User: The target is a PTS EIIB type-3 domain-containing protein from an Actinomycetes bacterium.

Target sequence: MLSIAIVCGAGASSTFLARRLTELSLANGRGWSFTPHSLDVVNAGTADVVALSHHVATEFVVNDLANRGITVVVLPGTVRGGFGADAALDAIAEFIDNNVSKSNDSDVFAQSQGQST

Starting antibody Fv, with heavy (HC) and light (LC) chains each numbered sequentially: VH: QVQLQQSGPELEKPGASVKISCKASGYTFTNSFMNWVKQSHGKSLEWIGLILPQDGYTSYNQKFRGKATLTVDKSSSTAYMDLLSLTSEDSAVYFCARPGFGGRDFDYWGSGTPVTVSS VL: DIELTQSPAIMSASPGEKVTMTCSASSSVKYMHWYQQKSGTSPKRWIYDTSNLASGVPGRFSGSGSGNSYSLTISSVEAEDDATYYCQQLSKAIFTFGSGTKVEIK

A model of the two together, with the target as the first chain:
């Protein structure tokens, strides 16, 4: 199952947003899992995709994660303080729909360069 | 390589409770929903609910709220379903099932646990 | 909840025949999934996301459809295709299944 790590600046915001995204994903017929993480423990095995809040997604952070082979999505600036789950899901869904093979049982993302805002 | 091993057949009396287990191996247990599905003998499948082992998030089919309770033990990679206040209508085979990569389907199913409620 | 109606409930076919079964949804859905179940066994994923064959599924199987109407087709049935086939969808956080189509091979 596709798993997405949610990284906000504060752990409580990540936890709240991840729970809301799980609920919305199911409600929208996607069935993805979202789990909260802090930036300092994220690695290539953490999840299939790492979604960064806009405030965390500095050029340095995004490039560092990408250089470590981690697939990153930057959330829109309207996603903050654990709010904006609808906009976050839309951004994540657009990314997934553009990068996932339809015929693959064990999907491997095509890494696109420049997942920056 | 993915395996979902379910507990063995149960025979119970009306009004009793039963706890069914599903032990997962061959994948990251905590990041995937575990689903439960009821199949009445020779009849269609009914989705009971799901649990995300990471944080214990659950979602239930309204029909099974108050009937089924889903839990996990992360340390043993085992999902559980409790069925309460059994009646003959609860006699069925119960499956655990893992979602496929897209999360909309079920790519691996457990072996099934028959539950028989005798009158 | 989206109700899935499968038709026919039971069908017979001879080896080599083309078989088509349908799954009708009470409201529009984006994806339909299909499972094969043989007597006494667990369901097996057969077709996912409407038209993708699961690993190991023979090429004689195909899935198609959109909106309210989906189908599973076997271009030339074989004896091993004797089973019950179930459709399934996820919408509004609820998974629902069709009642099944039992295919009997003569």
């Amino acid at each position: 199952m596709l798993s997405i790590a949610i990284v906000c600046g504060a752990g409580a915001s990540s936890t709240f947003l991840a729970r809301r995204l799980t609920e919305l994903s199911l409600a929208n017929g996607r069935g993805w899992s979202f789990t909260p993480h802090s930036l300092d423990v994220v690695n290539a095995g953490t999840a299939d995709v790492v979604a960064l809040s806009h405030h965390v997604a500095t050029e340095f952070v995004v490039n560092d994660l990408a250089n470590r082979g981690i697939t990153v999505v930057v959330l829109p600036g309207t996603v903050r303080g654990g709010f904006g789950a609808d906009a976050a899901l839309d951004a994540i869904a657009e990314f997934i729909d553009n990068n996932v093979s339809k015929s693959n049982d064990s999907d491997v993302f095509a890494q696109s360069q420049g997942q920056s805002t | 390589q993915v395996q979902l091993q379910q507990s063995g057949p149960e025979l119970e009396k009306p009004g009793a409770s039963v706890k069914i287990s599903c032990k997962a191996s061959g994948y990251t247990f905590t990041n995937s929903f575990m689903n439960w599905v009821k199949q009445s003998h020779g009849k269609s499948l009914e989705w009971i609910g799901l649990i995300l082992p990471q944080d214990g998030y659950t979602s239930y089919n309204q029909k099974f709220r108050g009937k089924a309770t889903l839990t996990v033990d992360k340390s043993s990679s085992t999902a559980y379903m409790d069925l309460l206040s059994l009646t003959s209508e609860d006699s069925a085979v119960y499956f655990c099932a893992r979602p496929g990569f897209g999360g909309r389907d079920f790519d691996y199913w457990g072996s099934g646990t028959p539950v028989t409620v005798s009158s | 909840d989206i109700e899935l109606t499968q038709s026919p409930a039971i069908m017979s076919a001879s080896p080599g025949e083309k078989v088509t079964m349908t799954c009708s949804a009470s409201s529009s859905v984006k994806y339909m999934h299909w499972y094969q179940q043989k007597s006494g066994t667990s369901p097996k994923r057969w077709i996912y996301d409407t038209s993708n064959l699961a690993s190991g599924v023979p090429g004689r199987f195909s899935g198609s459809g959109s909106g309210n109407s989906y189908s599973l087709t076997i271009s030339s049935v074989e004896a091993e295709d004797d089973a019950t086939y179930y459709c399934q969808q996820l919408s509004k956080a609820i998974f629902t299944f069709g009642s099944g189509t039992k295919v009997e091979i003569k």

Advisor: All structures and outcomes here are computed, so each verdict reflects a predicted interface and no laboratory measurement.

User: Is HC p.Phe33Tyr bad news for binding?

Advisor: Yes, the prediction is very bad news. In CDR-H1, HC Phe33 rests against target Met1, Thr22, Leu26 and Gly31. With tyrosine, no reliable complex emerges, perhaps because this largely nonpolar patch cannot accommodate a hydroxyl.

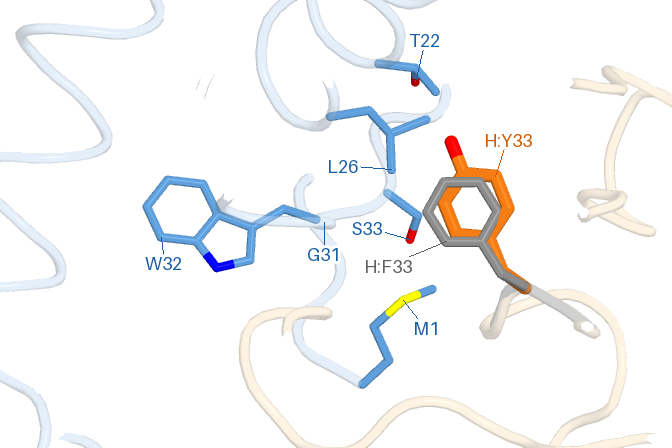
HC p.Phe33Tyr overlaid on the earlier pose near target Met1, Thr22 and Leu26, with the old side chain gray, the new orange and the target blue. Dashes in these pictures mark polar contacts in a single prediction; the text counts only contacts that most of the models share.

User: Which way does affinity move with HC p.Asp55Glu?

Advisor: Sharply downward, as modelled. HC Asp55, in CDR-H2, forms a salt bridge with target Arg19. Glutamate keeps the charge, yet leaves the docking uncertain. Its extra methylene may misplace the carboxylate.

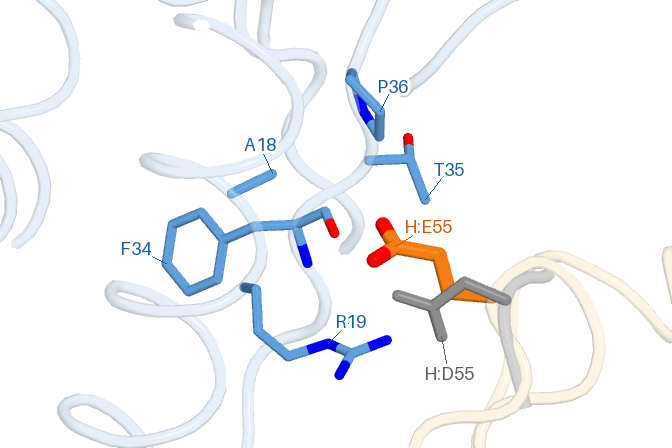
HC p.Asp55Glu overlaid on the earlier pose near target Arg19.

User: What's the likely effect of HC p.Phe101Ile?

Advisor: Likely a large loss in binding. Both side chains at this CDR-H3 position touch target Leu2, and the backbone hydrogen bond to it survives. But isoleucine trades target Asp107 and Phe109 for Asp105 and Ser106, suggesting that the ring's contact with Phe109 matters.

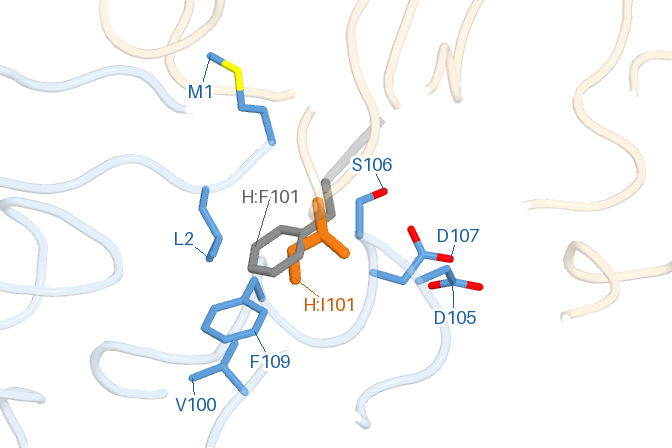
HC p.Phe101Ile among target Leu2, Asp105, Ser106, Asp107 and Phe109.

User: Statement: LC p.Leu90Ile would impair recognition of the target. True?

Advisor: True, predicted recognition is severely impaired. LC Leu90, in CDR-L3, lies against target Gly29, and the isoleucine design finds no dependable placement. Branching nearer the backbone may spoil a close fit against that loop.

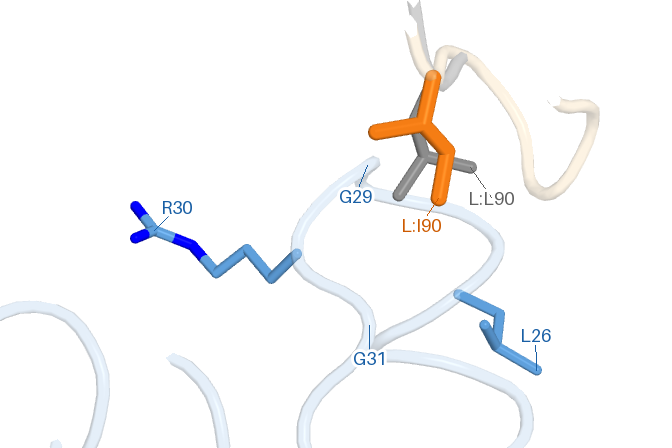
LC p.Leu90Ile beside target Leu26, Gly29 and Arg30.

User: Does HC p.Tyr57Glu spell bad news?

Advisor: Yes, predicted binding falls steeply. HC Tyr57, in CDR-H2, covers target Arg19, Thr22, Glu23 and Leu26 along a helix. With glutamate, the complex cannot be modelled confidently. It probably sacrifices that broad cover while bringing negative charge near Glu23.

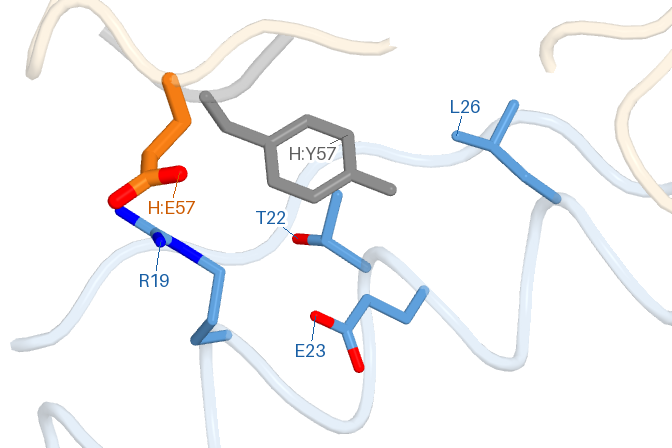
HC p.Tyr57Glu overlaid on the earlier pose near target Arg19, Thr22, Glu23 and Leu26.

User: In which direction does HC p.Gly102Val take affinity?

Advisor: Upward, in the prediction. HC Gly102, in CDR-H3, only grazes target Arg30 and Trp32, whereas valine makes a backbone hydrogen bond to Trp32. It may steady the loop in a shape suited to that bond. HC Phe33 loses its packing on target Met1, and HC Arg104 on target Arg30, but the gain stands and this becomes the working design.

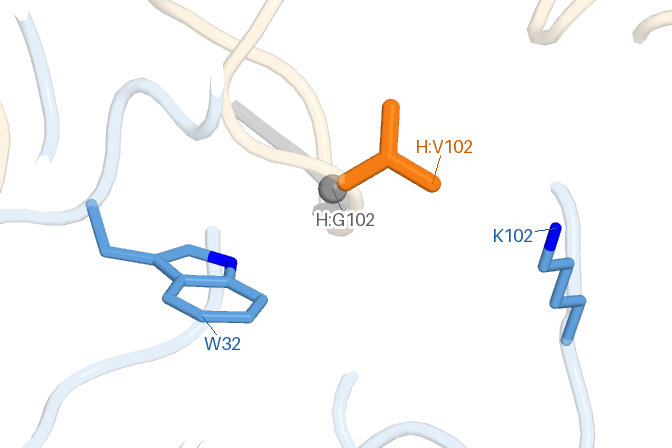
HC p.Gly102Val beside target Trp32 and Lys102.

User: What is LC p.Tyr48Arg likely to do?

Advisor: Likely weaken binding. In the working design, this framework tyrosine just brushes target Lys102, Ser103 and Asn104. Arginine gains a salt bridge with target Asp107 but sits near the positive Lys102. That repulsion, or the missing ring, may outweigh the bridge.

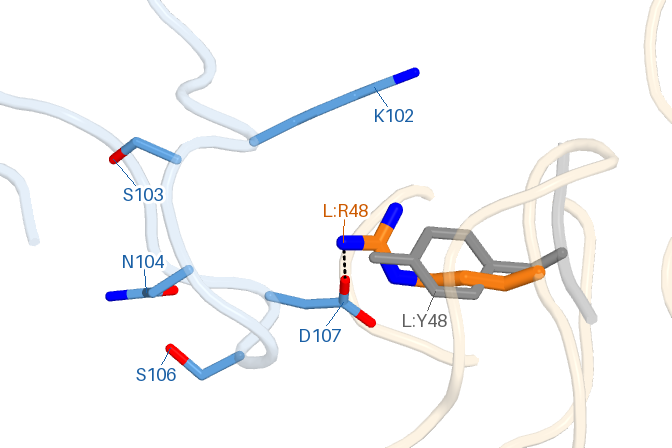
LC p.Tyr48Arg near target Lys102 and Asp107.

User: HC p.Asp55Asn would impair recognition. True?

Advisor: True, and the computed loss is large. Asparagine is similar in size but neutral, and the salt bridge to target Arg19 disappears with no lasting contact in its place. Together with the glutamate result, this suggests that both charge and length matter.

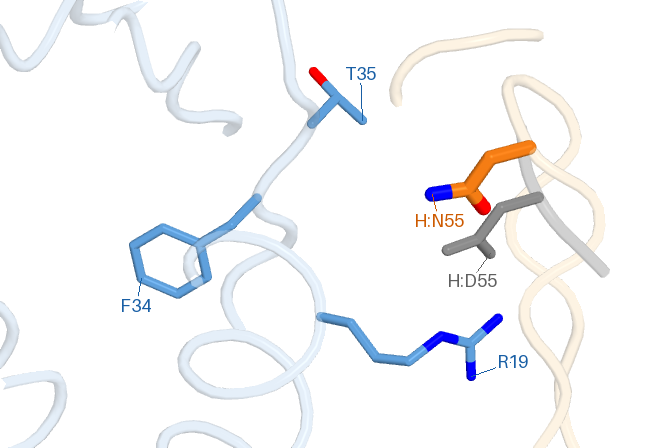
HC p.Asp55Asn near target Arg19, Phe34 and Thr35.

User: Is HC p.Phe33Leu bad news for the binder?

Advisor: Yes, predicted binding drops. HC Phe33 now presses against target Thr22, Leu26, Trp32 and Ser33, while leucine only skims these and Gly31. Being hydrophobic seems insufficient without the ring's size and shape.

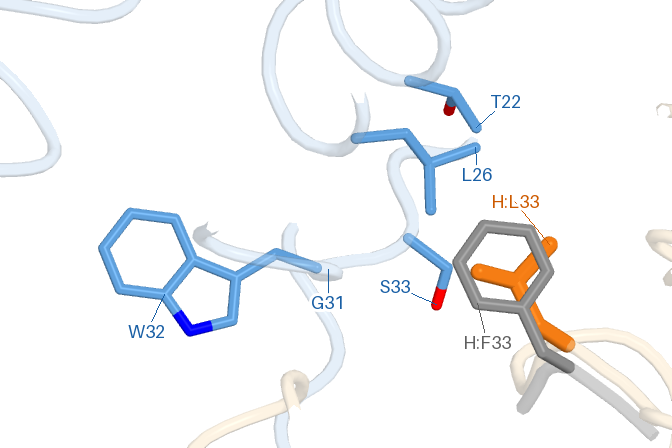
HC p.Phe33Leu facing target Thr22, Leu26, Trp32 and Ser33.

User: Where does affinity go with HC p.Phe33Tyr, now that HC Val102 is present?

Advisor: Far downward again, as computed. Phenylalanine's packing on target Thr22, Leu26, Trp32 and Ser33 gives way to an unreliable complex. The hydroxyl appears unwelcome in either background.

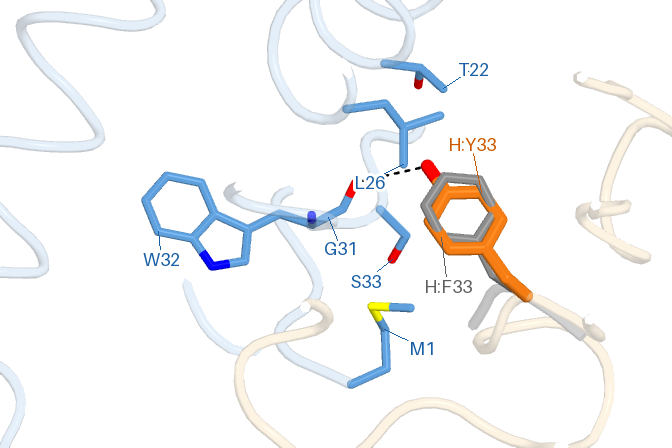
HC p.Phe33Tyr near target Thr22, Leu26, Trp32 and Ser33.

User: What's the likely effect of LC p.Tyr48Asn?

Advisor: Likely a major loss in binding. Tyrosine's light touch on target Lys102, Ser103 and Asn104 vanishes, and asparagine holds no consistent contact. Meanwhile HC Phe33 regains target Met1, and LC Lys30 no longer sits near the like-charged target Arg30. These changes don't explain so large a drop, though both replacements at LC 48 remove a ring that might support neighboring loops.

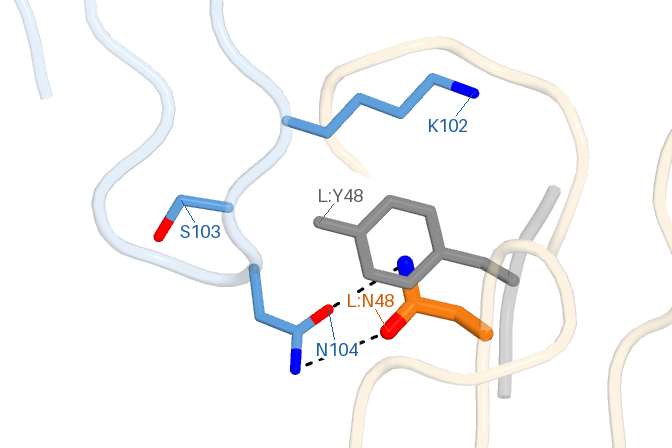
LC p.Tyr48Asn near target Lys102, Ser103 and Asn104.

User: Statement: HC p.Arg104Tyr would impair recognition. True?

Advisor: True, modelled recognition suffers greatly. HC Arg104, in CDR-H3, sits near two positive target residues, Arg30 and Lys102. Tyrosine would remove that apparent repulsion, yet yields no trustworthy complex. The contacts leave this unexplained.

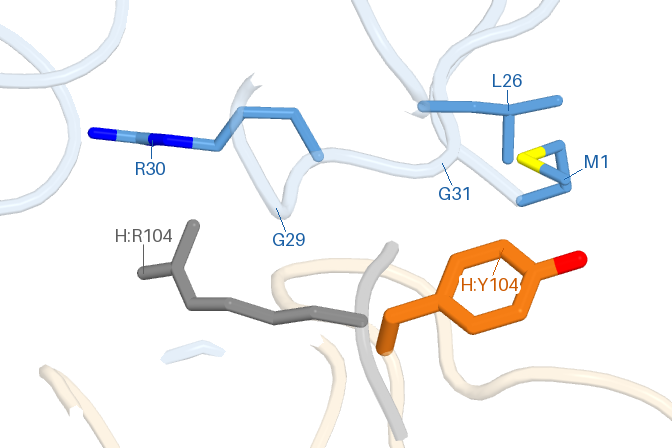
HC p.Arg104Tyr near target Leu26, Gly29 and Arg30.

User: Would HC p.Gly103Gln be bad news?

Advisor: Yes, very bad by prediction. HC Gly103, in CDR-H3, lightly touches target Arg30, Gly31 and Trp32. Glutamine leaves the binding mode unresolved. There may be no room for a side chain, or the loop may need backbone angles that favor glycine.

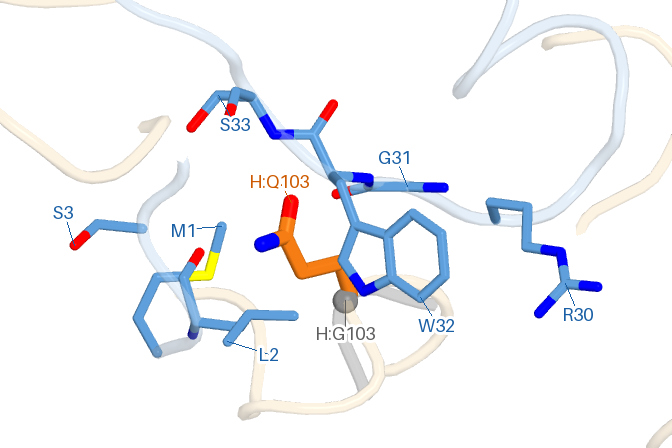
HC p.Gly103Gln overlaid on the earlier pose near target Arg30, Gly31 and Trp32.

User: Which direction does affinity move with HC p.Gly103Tyr?

Advisor: Steeply downward in the model. Glycine's slight contact with target Arg30, Gly31 and Trp32 again gives way to uncertain docking. An aromatic ring does not rescue the position, consistent with a constraint on space or loop shape.

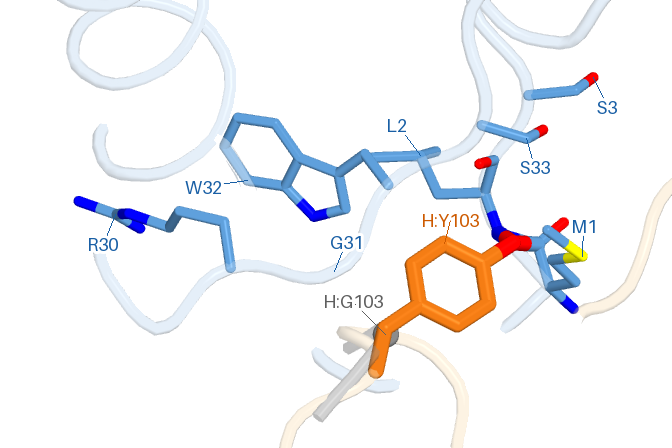
HC p.Gly103Tyr near target Arg30, Gly31 and Trp32.

User: What's the likely result of HC p.Arg98Met?

Advisor: Likely a gain in binding. At the base of CDR-H3, HC Arg98 scarcely reaches target Met1, while methionine packs against it. A flexible, nonpolar chain plausibly suits that residue better than a charged one. The working design now carries this mutation alongside HC Val102.

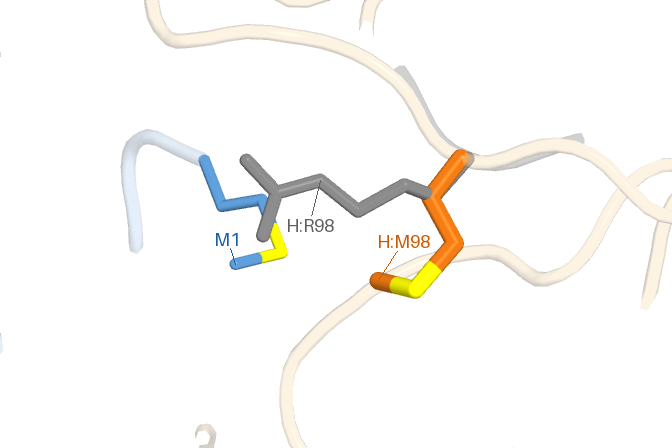
HC p.Arg98Met beside target Met1.

User: LC p.Phe95Leu would impair recognition. True?

Advisor: True, the predicted damage is severe. LC Phe95, in CDR-L3, packs against target Leu26, and with leucine no convincing complex forms. The smaller side chain may leave a gap in the hydrophobic cluster around Leu26.

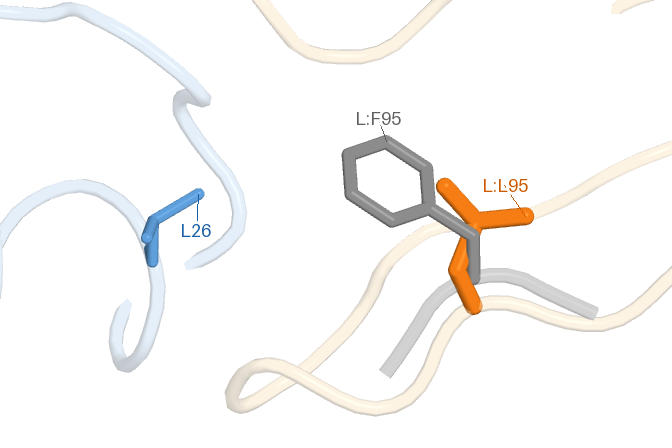
LC p.Phe95Leu overlaid on the earlier pose near target Leu26.

User: Is HC p.Gly103Arg bad news for binding?

Advisor: Yes, predicted binding is far weaker. Glycine's glancing contacts with target Arg30, Gly31 and Trp32 are gone, and arginine finds no stable partner. The antibody shifts on the target, and HC Val102 loses its backbone hydrogen bond to Trp32. As with glutamine and tyrosine, an added side chain seems incompatible with this loop's fit.

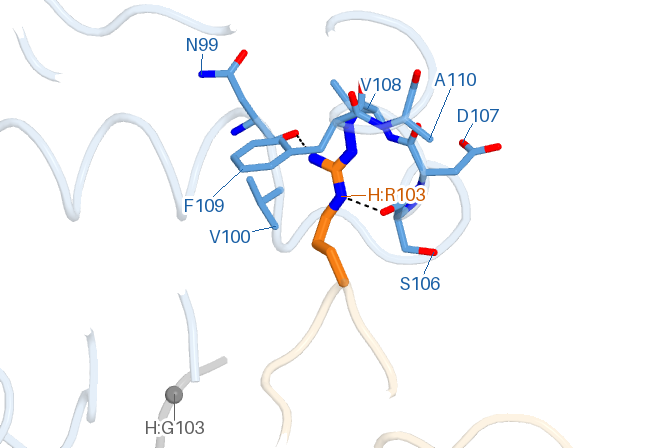
HC p.Gly103Arg with the old binder overlaid on the new pose, near target Val100, Asp107 and Phe109.

User: Which design comes out best?

Advisor: The one carrying HC p.Gly102Val + p.Arg98Met. It has a confidently modelled interface and is predicted to bind far better than the starting antibody.

Its sequence: VH: QVQLQQSGPELEKPGASVKISCKASGYTFTNSFMNWVKQSHGKSLEWIGLILPQDGYTSYNQKFRGKATLTVDKSSSTAYMDLLSLTSEDSAVYFCAMPGFVGRDFDYWGSGTPVTVSS VL: DIELTQSPAIMSASPGEKVTMTCSASSSVKYMHWYQQKSGTSPKRWIYDTSNLASGVPGRFSGSGSGNSYSLTISSVEAEDDATYYCQQLSKAIFTFGSGTKVEIK

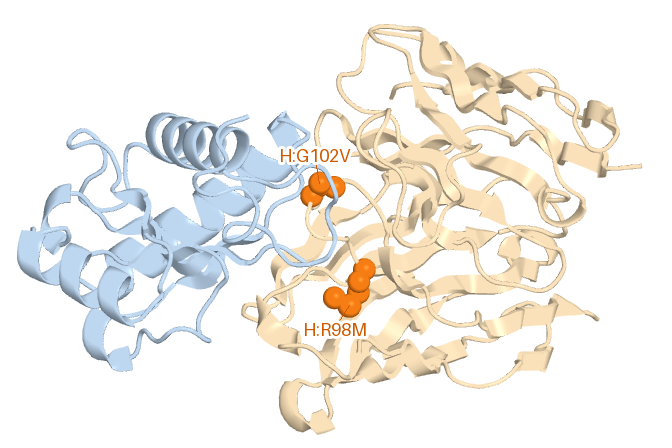
The whole final complex, with the target pale blue, the binder pale orange and the changed side chains as orange spheres.

User: What does this target want from a binder?

Advisor: The predictions favor a close hydrophobic fit around target Leu26, supplied by HC Phe33, Leu50 and Tyr57 with LC Ala93 and Phe95. Rings are preferred at HC 33, HC 57 and LC 95, with no hydroxyl at HC 33. Nearby, LC Leu90 fits against target Gly29, and the backbones of LC Lys92 and Ala93 hydrogen-bond to target Ala27 and Leu26. Target Arg19 is best met by the short, negative HC Asp55.

In CDR-H3, they favor nonpolar Met98 against target Met1, which HC Tyr27 and Tyr108 also touch. They also favor aromatic HC Phe101 against target Leu2, Val100, Val108 and Phe109, HC Val102 with its backbone bond to target Trp32, and glycine at HC 103.

The modelled results argue against shrinking the interface rings, adding bulk at HC 103, or assuming that swaps like aspartate to glutamate and leucine to isoleucine are harmless. They also favor keeping LC Tyr48 and HC Arg104, although their contacts alone give little reason to.